The starting design is a nanobody (VHH) of 118 residues, modelled against a TfoX/Sxy family DNA transformation protein from Caulobacteraceae. It meets the target mainly through CDR2 and neighbouring framework residues. All structures, and all gains, losses and unchanged outcomes, are computed estimates rather than measurements. Numbering is sequential along each chain.

Target sequence: MDRPVSELRGLGTVSSRLLASVGILRESDLRALGPVEAFARVRMAADPKVSLNLLYAMQAALLGIDWRQLAPEVRRALRDEALGQRPGRS

Starting design: EVQLVESGGGLVQPGGSLTLSCAASGFLTPKDIGAWYRQAPGKKRELVAGVFFKNLTQYMDSVKGRFTISRDNAKNSVYLQMNSLRAEDTAVYYCAAFGANIRSTDYWGQGTLVTVSS

Modelled complex:
């Protein structure tokens, strides 16, 4: 059973279209890549203004919780990792 | 392919402790996410704890301070140390992991039963 990403908790039509545009269609695609790399691909190839809320929503969806339930230190670490992938800007 | 097997459940009195183990048949990388879920009879499966990259942890509120999730990559294992157990912790506990080499959590195994009773 390998659900489309749109069926994961907290991911809807807008998030699914962004993920699809970078080749992430199914839950298994997202799990293999991880939310940090998925977010980076969306920023680079689809929407450079994408909100960090997408990053948090992907992590929470893989855990089966609402992204607001992620601990603040977990959200901070995810943000720092995702933003640290921008070469030449540090 | 990586398979995950839960163990360590049992009958324990309130206030007691148990360590649950989750052994992987393959290998786990530091970037893989390990997690424990539980399901009491008649209730939905719920996240108990997760351990992320850089050993960051996420706990459900009712277990914070009592449970500790950890992993040992040398042994391809994820652990849940449960202290100060309460009757409401009685459930079947399931291990899950996520990553490039890890199966989806949609394929739950048998789990390991924890019963907290006087």
């Amino acid at each position: 059973m390998d659900r489309p990403v749109s069926e994961l908790r907290g991911l809807g039509t807008v998030s699914s279209r962004l993920l699809a545009s970078v080749g992430i269609l199914r839950e298994s695609d997202l799990r293999a890549l991880g939310p940090v790399e998925a977010f980076a691909r969306v920023r680079m190839a689809a929407d450079p203004k994408v909100s960090l809320n997408l990053l948090y929503a992907m992590q929470a969806a893989l855990l089966g919780i609402d992204w607001r339930q992620l601990a603040p230190e977990v959200r901070r670490a995810l943000r720092d990792e995702a933003l640290g992938q921008r070469p030449g800007r540090s | 392919e990586v398979q995950l097997v839960e163990s360590g459940g049992g009958l324990v009195q309130p206030g007691g402790s148990l360590t649950l183990s989750c052994a992987a048949s393959g290998f786990l990388t530091p970037k893989d996410i390990g997690a424990w879920y539980r399901q009491a009879p008649g209730k939905k499966r719920e996240l108990v704890a997760g351990v992320f990259f850089k050993n960051l942890t996420q706990y459900m509120d009712s277990v914070k301070g009592r449970f500790t999730i950890s992993r040992d990559n040398a042994k391809n294992s994820v652990y849940l140390q449960m202290n100060s157990l309460r009757a409401e912790d009685t459930a079947v506990y399931y291990c899950a992991a996520f990553g490039a080499n890890i199966r989806s959590t949609d394929y739950w195994g048998q789990g390991t039963l924890v019963t907290v009773s006087s």

Binder Leu47 and Phe52 cover target Leu63, whose backbone accepts a hydrogen bond from binder Tyr37. Binder Phe53 and Leu56 lie along target Val74, Ala77 and Leu78, and binder Lys54 forms a salt bridge with target Glu81. Binder Gln58 engages a target loop, while Phe98 in CDR3 rests against target Arg31. Each trial modifies the template, the best design so far, and is compared with it.

## Trial 1: Q58L, S104Q

With Q58L and S104Q, predicted binding is weaker. Binder Gln58 hydrogen-bonds to the backbone of target Gln69 and Ala71, whereas binder Ser104 has no stable contact. A leucine side chain cannot make these bonds, which may explain why the variant cannot be placed reliably.

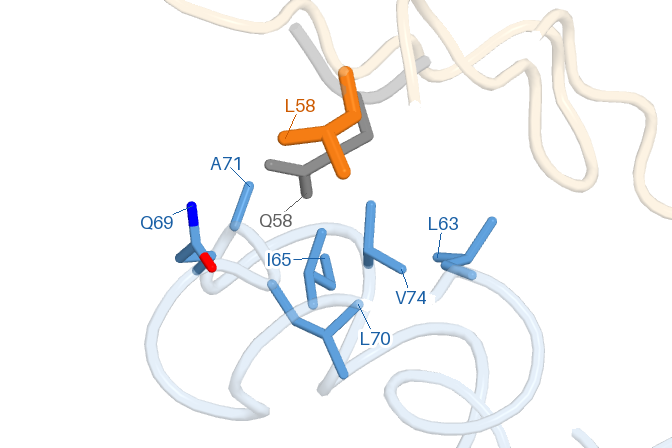
Q58L near target Gln69, Leu70 and Ala71, with the old side chain gray, the new one orange and target residues blue. Each close-up shows one of several predicted models, with close polar atoms joined by dashes; only those that persist from model to model count as bonds in the text.

## Trial 2: F53Q, F98E

F53Q and F98E leave predicted affinity about the same. Binder Gln53 replaces aromatic packing with a hydrogen bond to target Glu81, and binder Glu98 forms a salt bridge with target Arg31. These polar contacts appear only to offset the lost packing, and the template is retained.

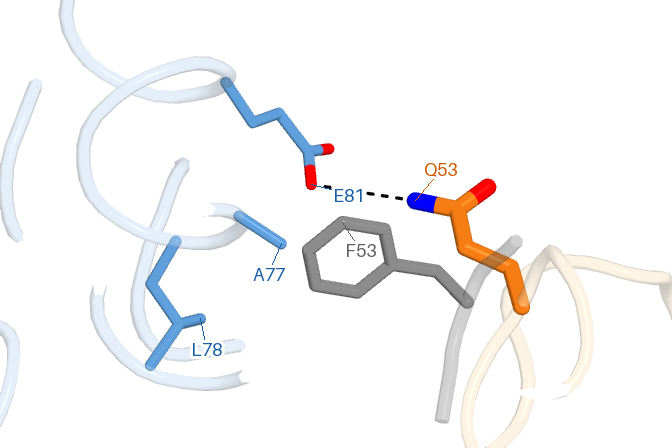
F53Q beside target Ala77, Leu78 and Glu81.

## Trial 3: L56W, Q58D, F98W

Together, L56W, Q58D and F98W are predicted to destabilize the complex greatly. No dependable pose emerges. Aspartate is shorter than glutamine and lacks its amide donor for the target backbone, while the tryptophans may crowd target Val74 and Arg31.

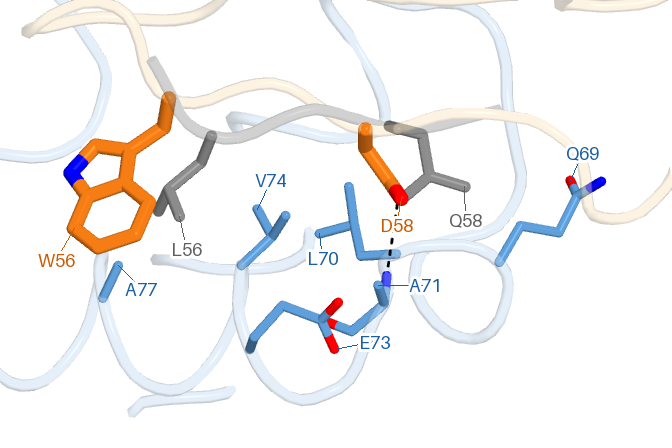
Q58D and L56W with target Gln69, Ala71, Val74 and Ala77.

## Trial 4: L56I, R103D, T105R

Predicted affinity decreases with L56I, R103D and T105R. The variant's placement is uncertain. Binder Thr105 lies near target Glu27 and Arg31, where arginine adds bulk and charge, but no substitution can be singled out.

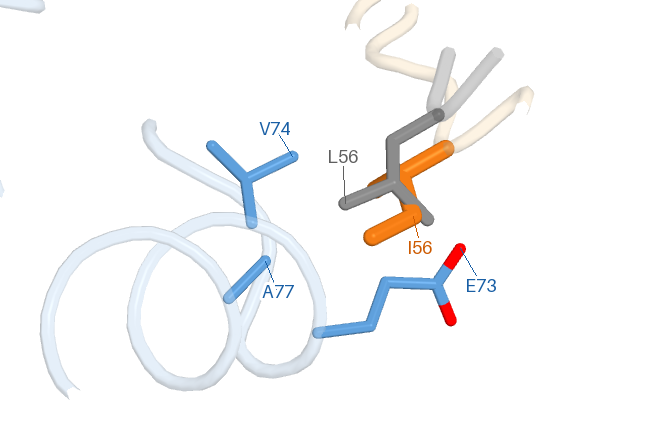
L56I beside target Glu73, Val74 and Ala77.

## Trial 5: F52T, A100V, T105E

The combination of F52T, A100V and T105E is predicted to impair binding severely. Binder Phe52 spans target Gln59, Leu63 and Val74, whereas the other replaced residues make only glancing contacts. Threonine probably cannot fill the ring's space, although the variant has no reliable pose to confirm this.

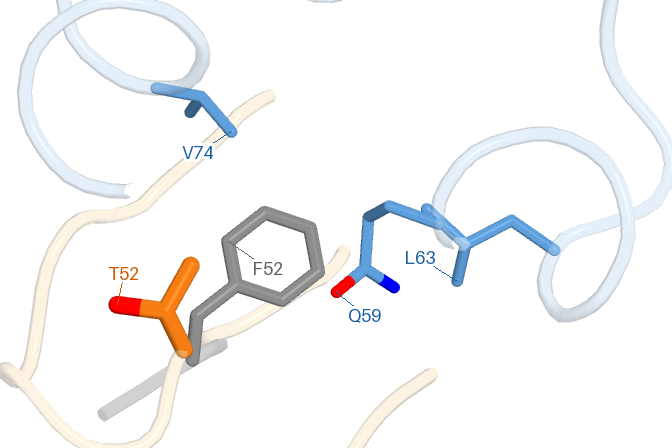
F52T, laid onto the earlier design's pose, with target Gln59, Leu63 and Val74.

## Trial 6: L56I, A100N

L56I with A100N is predicted to improve binding, and the variant becomes the template. Binder Ile56 keeps target Val74 and Ala77 and also reaches Glu73. The backbones of binder Gly99 and Asn100 now hydrogen-bond to those of target Arg31 and Ala32, respectively, and binder Tyr37 settles against target Leu63. Either the added packing or the backbone pairing could account for the gain.

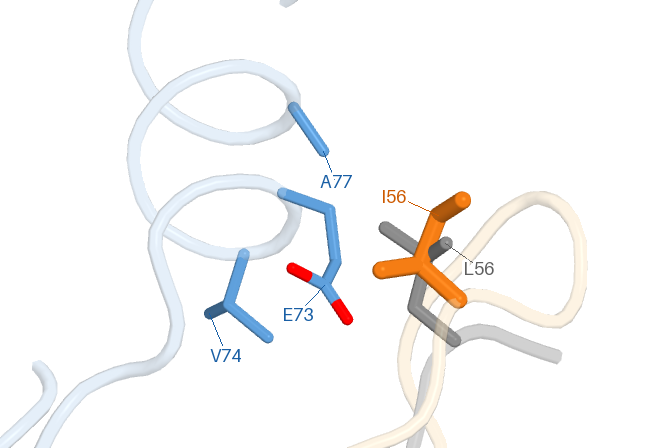
L56I with target Glu73, Val74 and Ala77.

## Trial 7: T57I, D106M

Predicted binding is weaker after T57I and D106M. Binder Thr57 grazes target Glu73 and Val74, and binder Asp106 grazes target Met1; neither replacement holds a contact. Binder Met60 gains target Gln69, but the bond from binder Asn100 to target Ala32 disappears, possibly the costlier change.

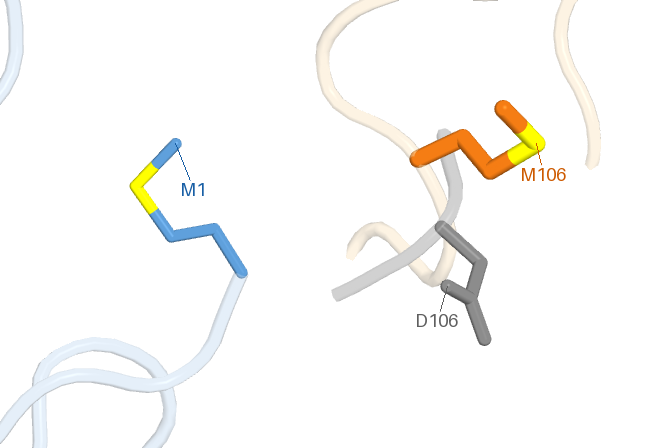
D106M and target Met1.

## Trial 8: K31R, T105K

K31R and T105K are predicted to destabilize the complex. Binder position 31 stays marginally in touch with target Glu81, and position 105 remains unengaged. Binder Asp106 gains a salt bridge to target Arg31, yet binder Gly99 and Asn100 lose their backbone bonds, suggesting an indirect disturbance of CDR3.

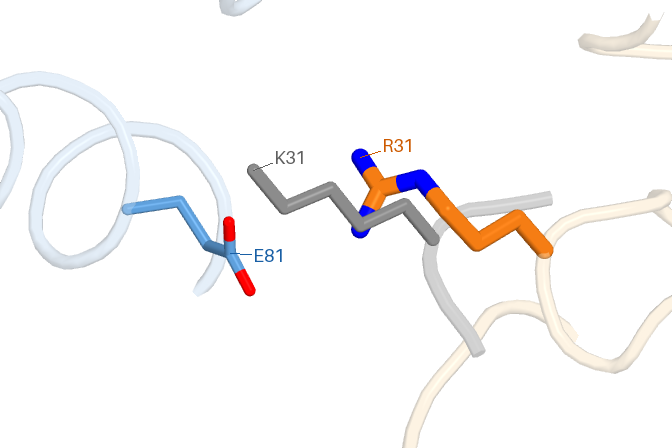
K31R and target Glu81.

## Trial 9: F52I, F53I, I56R

With F52I, F53I and I56R, predicted affinity decreases. Binder position 52 loses target Leu63, position 53 trades target Ala77 and Leu78 for Val36, and position 56 keeps only target Ala77. The nanobody shifts and loses its CDR3 backbone bonds, plausibly because the altered CDR2 fits this largely nonpolar surface less well.

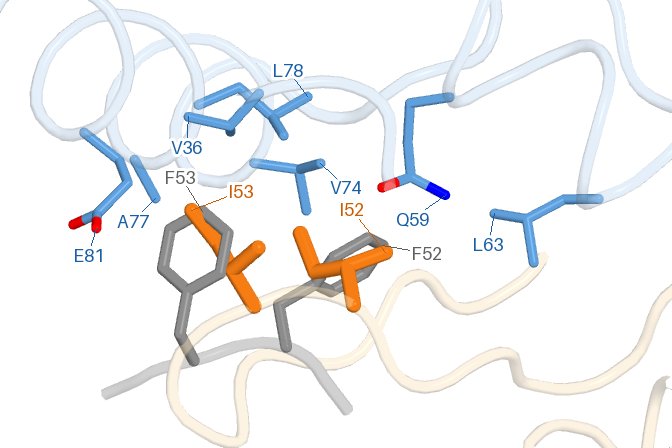
F53I and F52I with target Val36, Leu63, Val74 and Ala77.

## Trial 10: P30S, F98L

Predicted binding is stronger with P30S and F98L, and both enter the template. Binder position 30 has no lasting contact before or after, and Leu98 only brushes target Arg31, Leu62 and Leu63, against which phenylalanine packs. Binder Met60 gains target Gln69, but the CDR3 backbone bonds are lost. The contacts do not readily explain this result.

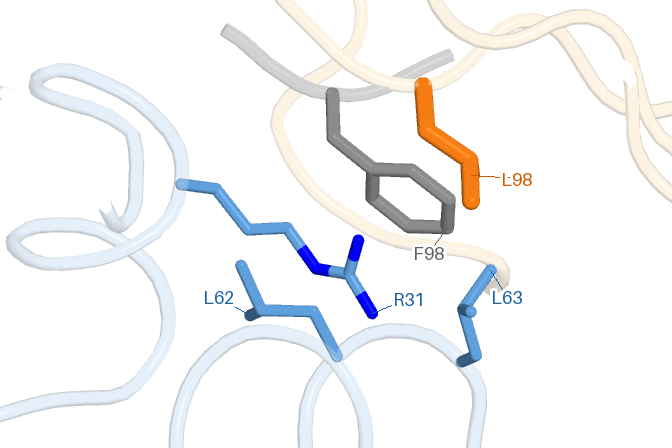
F98L beside target Arg31, Leu62 and Leu63.

## Trial 11: T57Y, Q58T

Predicted affinity decreases sharply with T57Y and Q58T. The variant has no well-defined placement. Threonine is probably too short to reach the backbone of target Gln69 and Ala71 as binder Gln58 does, although the bulky tyrosine may also contribute.

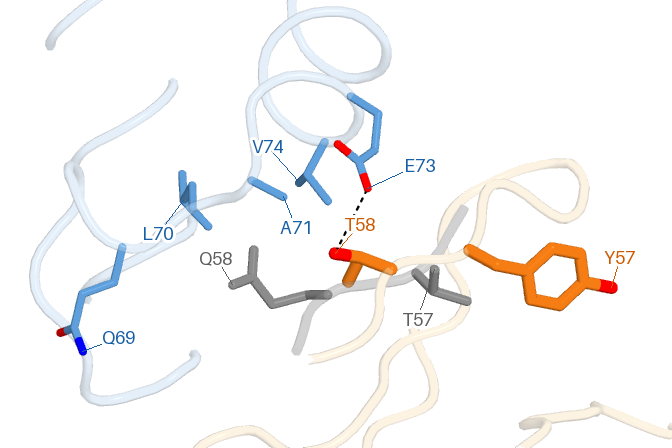
Q58T and T57Y with target Gln69, Ala71, Glu73 and Val74.

## Trial 12: I56N, R103Y

I56N and R103Y make predicted binding much weaker. In the template, binder Ile56 lies against target Glu73 and Val74, while binder Arg103 has no regular partner. The new pose is unresolved, but polar asparagine would be expected to cover the valine poorly.

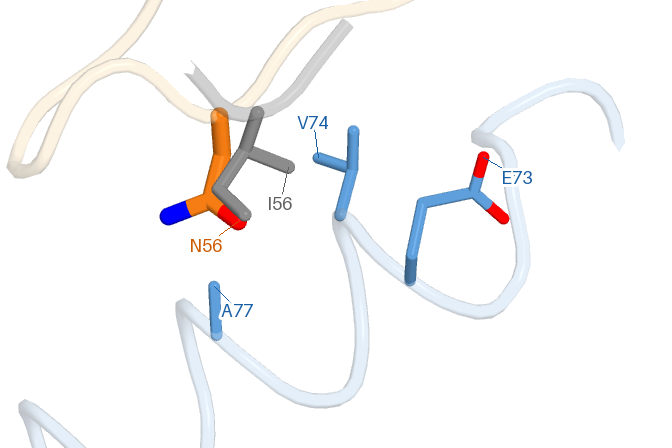
I56N near target Glu73, Val74 and Ala77.

## Trial 13: I33L, I56L, T105V

I33L, I56L and T105V are predicted to impair binding greatly. Binder Leu33 gains target Leu63 and binder Val105 remains peripheral, but binder Leu56 loses target Val74. Binder Met60 also leaves target Ile65 and Gln69. Side-chain shape at position 56 may therefore matter alongside hydrophobicity.

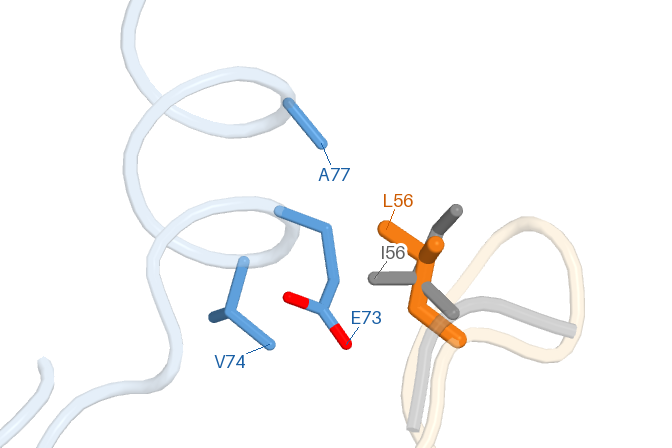
I56L with target Glu73, Val74 and Ala77.

## Trial 14: F53Y, R103G

F53Y with R103G is predicted to destabilize the complex. Binder Tyr53 meets target Ala77 more loosely than phenylalanine does, and binder Gly103 only skims target Ala32. New contacts, including a salt bridge between binder Lys31 and target Glu81, apparently fail to compensate for this and for the lost packing of binder Met60.

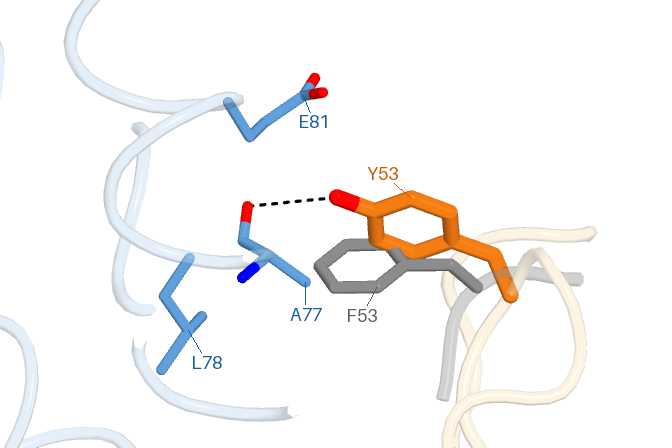
F53Y beside target Ala77, Leu78 and Glu81.

## Trial 15: F52I, I56L

After F52I and I56L, predicted binding is weaker. Binder Ile52 again misses target Leu63, binder Leu56 keeps target Val74 but not Glu73, and binder Met60 disengages. Reduced packing is a likely cause, even though binder Gln58 now reaches target Leu63.

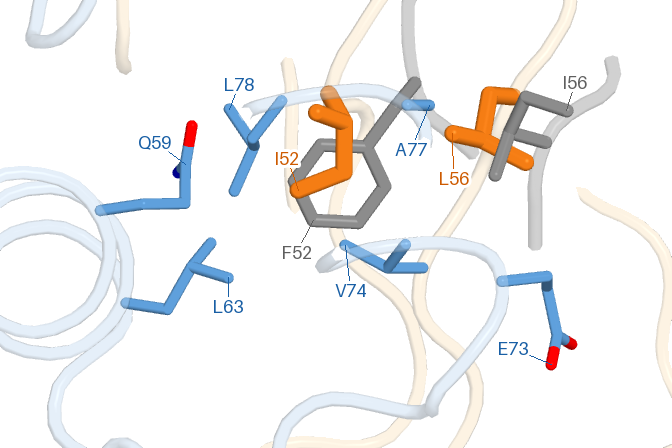
F52I and I56L with target Gln59, Leu63, Glu73 and Val74.

## Trial 16: I33M, L98P

A large decrease in predicted affinity follows I33M and L98P. Binder Met33 reaches target Leu63, but binder Pro98 loses the leucine's light contacts, the pose moves and binder Met60 detaches. Proline may distort the base of CDR3 by restricting its backbone.

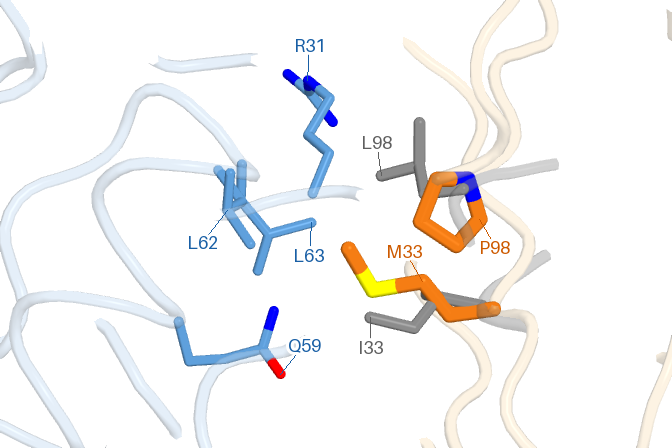
I33M and L98P with target Arg31, Gln59, Leu62 and Leu63.

## Trial 17: K54S, N101G, S104P

K54S, N101G and S104P are predicted to stabilize the complex greatly, and all pass into the template. None of the replaced residues has a persistent contact, nor does the new Ser54. Binder Gly101, however, forms a backbone hydrogen bond with target Arg31, and binder Pro104 rests on target Ser28 and Ala32. Binder Asn100 now lies against target Pro35 and hydrogen-bonds to target Gln59, while binder Ile33 meets target Leu63. Glycine's flexibility and proline's rigidity may together shape CDR3 around the end of a target helix, although their effects are not separated.

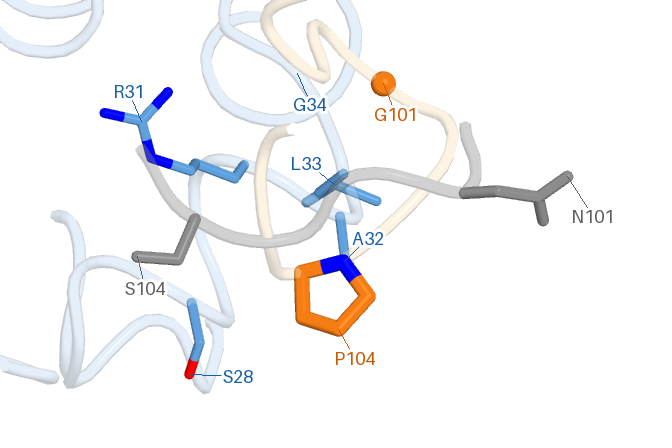
N101G and S104P, with the old binder laid onto the new pose, near target Ser28, Arg31 and Ala32.

## Trial 18: I33V, G99R

Predicted binding is far weaker with I33V and G99R. The shorter binder Val33 scarcely reaches target Leu63, and binder Arg99 gains no firm contact. Binder Asn100 loses target Pro35 and Gln59, while the backbone bond of binder Gly101 moves from target Arg31 to Ala32, suggesting that arginine displaces the loop.

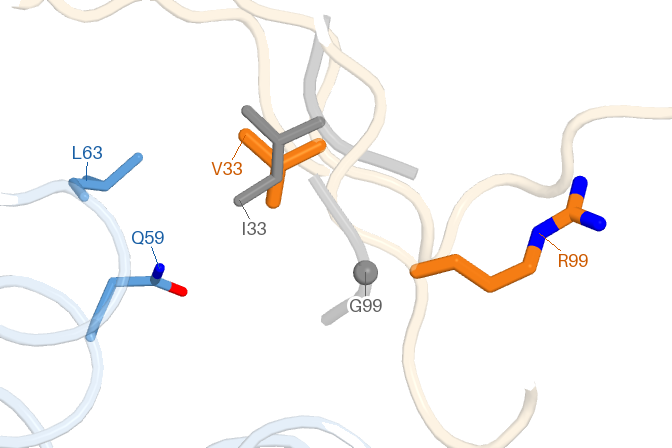
I33V and G99R with target Gln59 and Leu63.

## Trial 19: S30K, L98F, R103P

S30K, L98F and R103P are predicted to impair binding severely. Binder Lys30 is unengaged and binder Phe98 leans on target Arg31, but position 103 loses its backbone bond to target Ala32. Binder Asn100 and Gly101 also lose their hydrogen bonds. Proline, with its constrained backbone and missing amide hydrogen, may not suit this part of the loop.

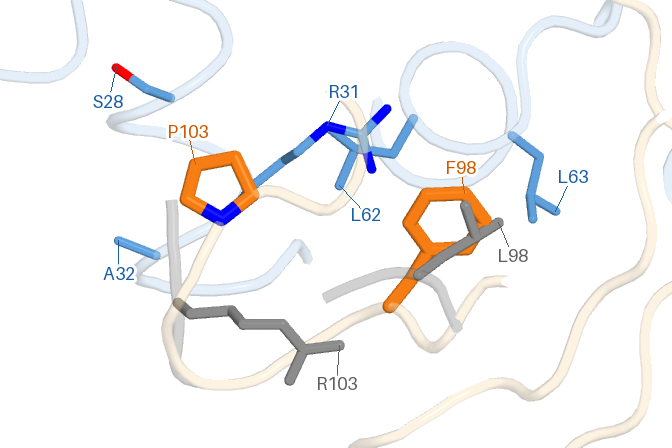
L98F and R103P with target Arg31, Ala32, Leu62 and Leu63.

## The resulting design and the target's preferences

The best design is that of trial 17, carrying P30S, K54S, L56I, F98L, A100N, N101G and S104P. Its predicted binding is much stronger than that of the starting design, and its interface is modelled with confidence.

Final design: EVQLVESGGGLVQPGGSLTLSCAASGFLTSKDIGAWYRQAPGKKRELVAGVFFSNITQYMDSVKGRFTISRDNAKNSVYLQMNSLRAEDTAVYYCAALGNGIRPTDYWGQGTLVTVSS

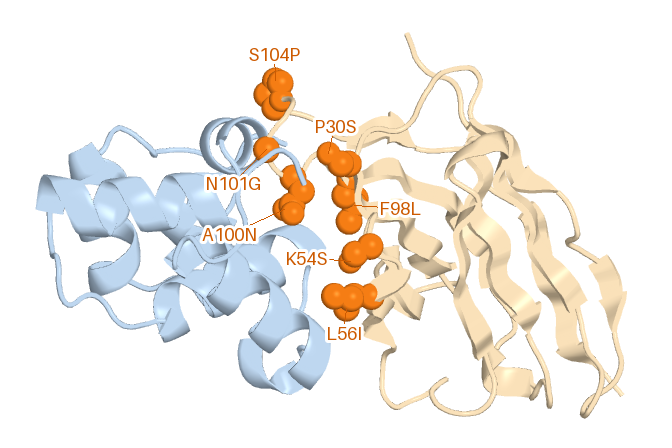
The final complex, with the target pale blue, the binder pale orange and side chains that differ from the start as orange spheres.

The predictions favor a hydrophobic centre: binder Ile33, Leu47 and Met60 around target Leu63 and Ile65, and aromatic Phe52 with branched Ile56 over target Val74. They also favor side chains that hydrogen-bond to exposed target backbone, namely binder Tyr37 at target Leu63 and binder Gln58 at target Gln69 and Ala71.

In CDR3, the preference appears to be largely for shape. Binder Gly101, Ile102 and Arg103 pair their backbones with target Arg31 or Ala32, flanked by the binder's polar Asn100 and rigid Pro104, while acidic binder Asp106 forms a salt bridge with target Arg31.

Because substitutions are always combined, individual preferences remain inferences. The predictions disfavor variants that replace binder Gln58, shrink Phe52, exchange Ile56 for leucine or a polar residue, put arginine at position 99, or put proline at 98 or 103. They favor preserving close packing and the fit of CDR3 over adding salt bridges at the edge of the interface.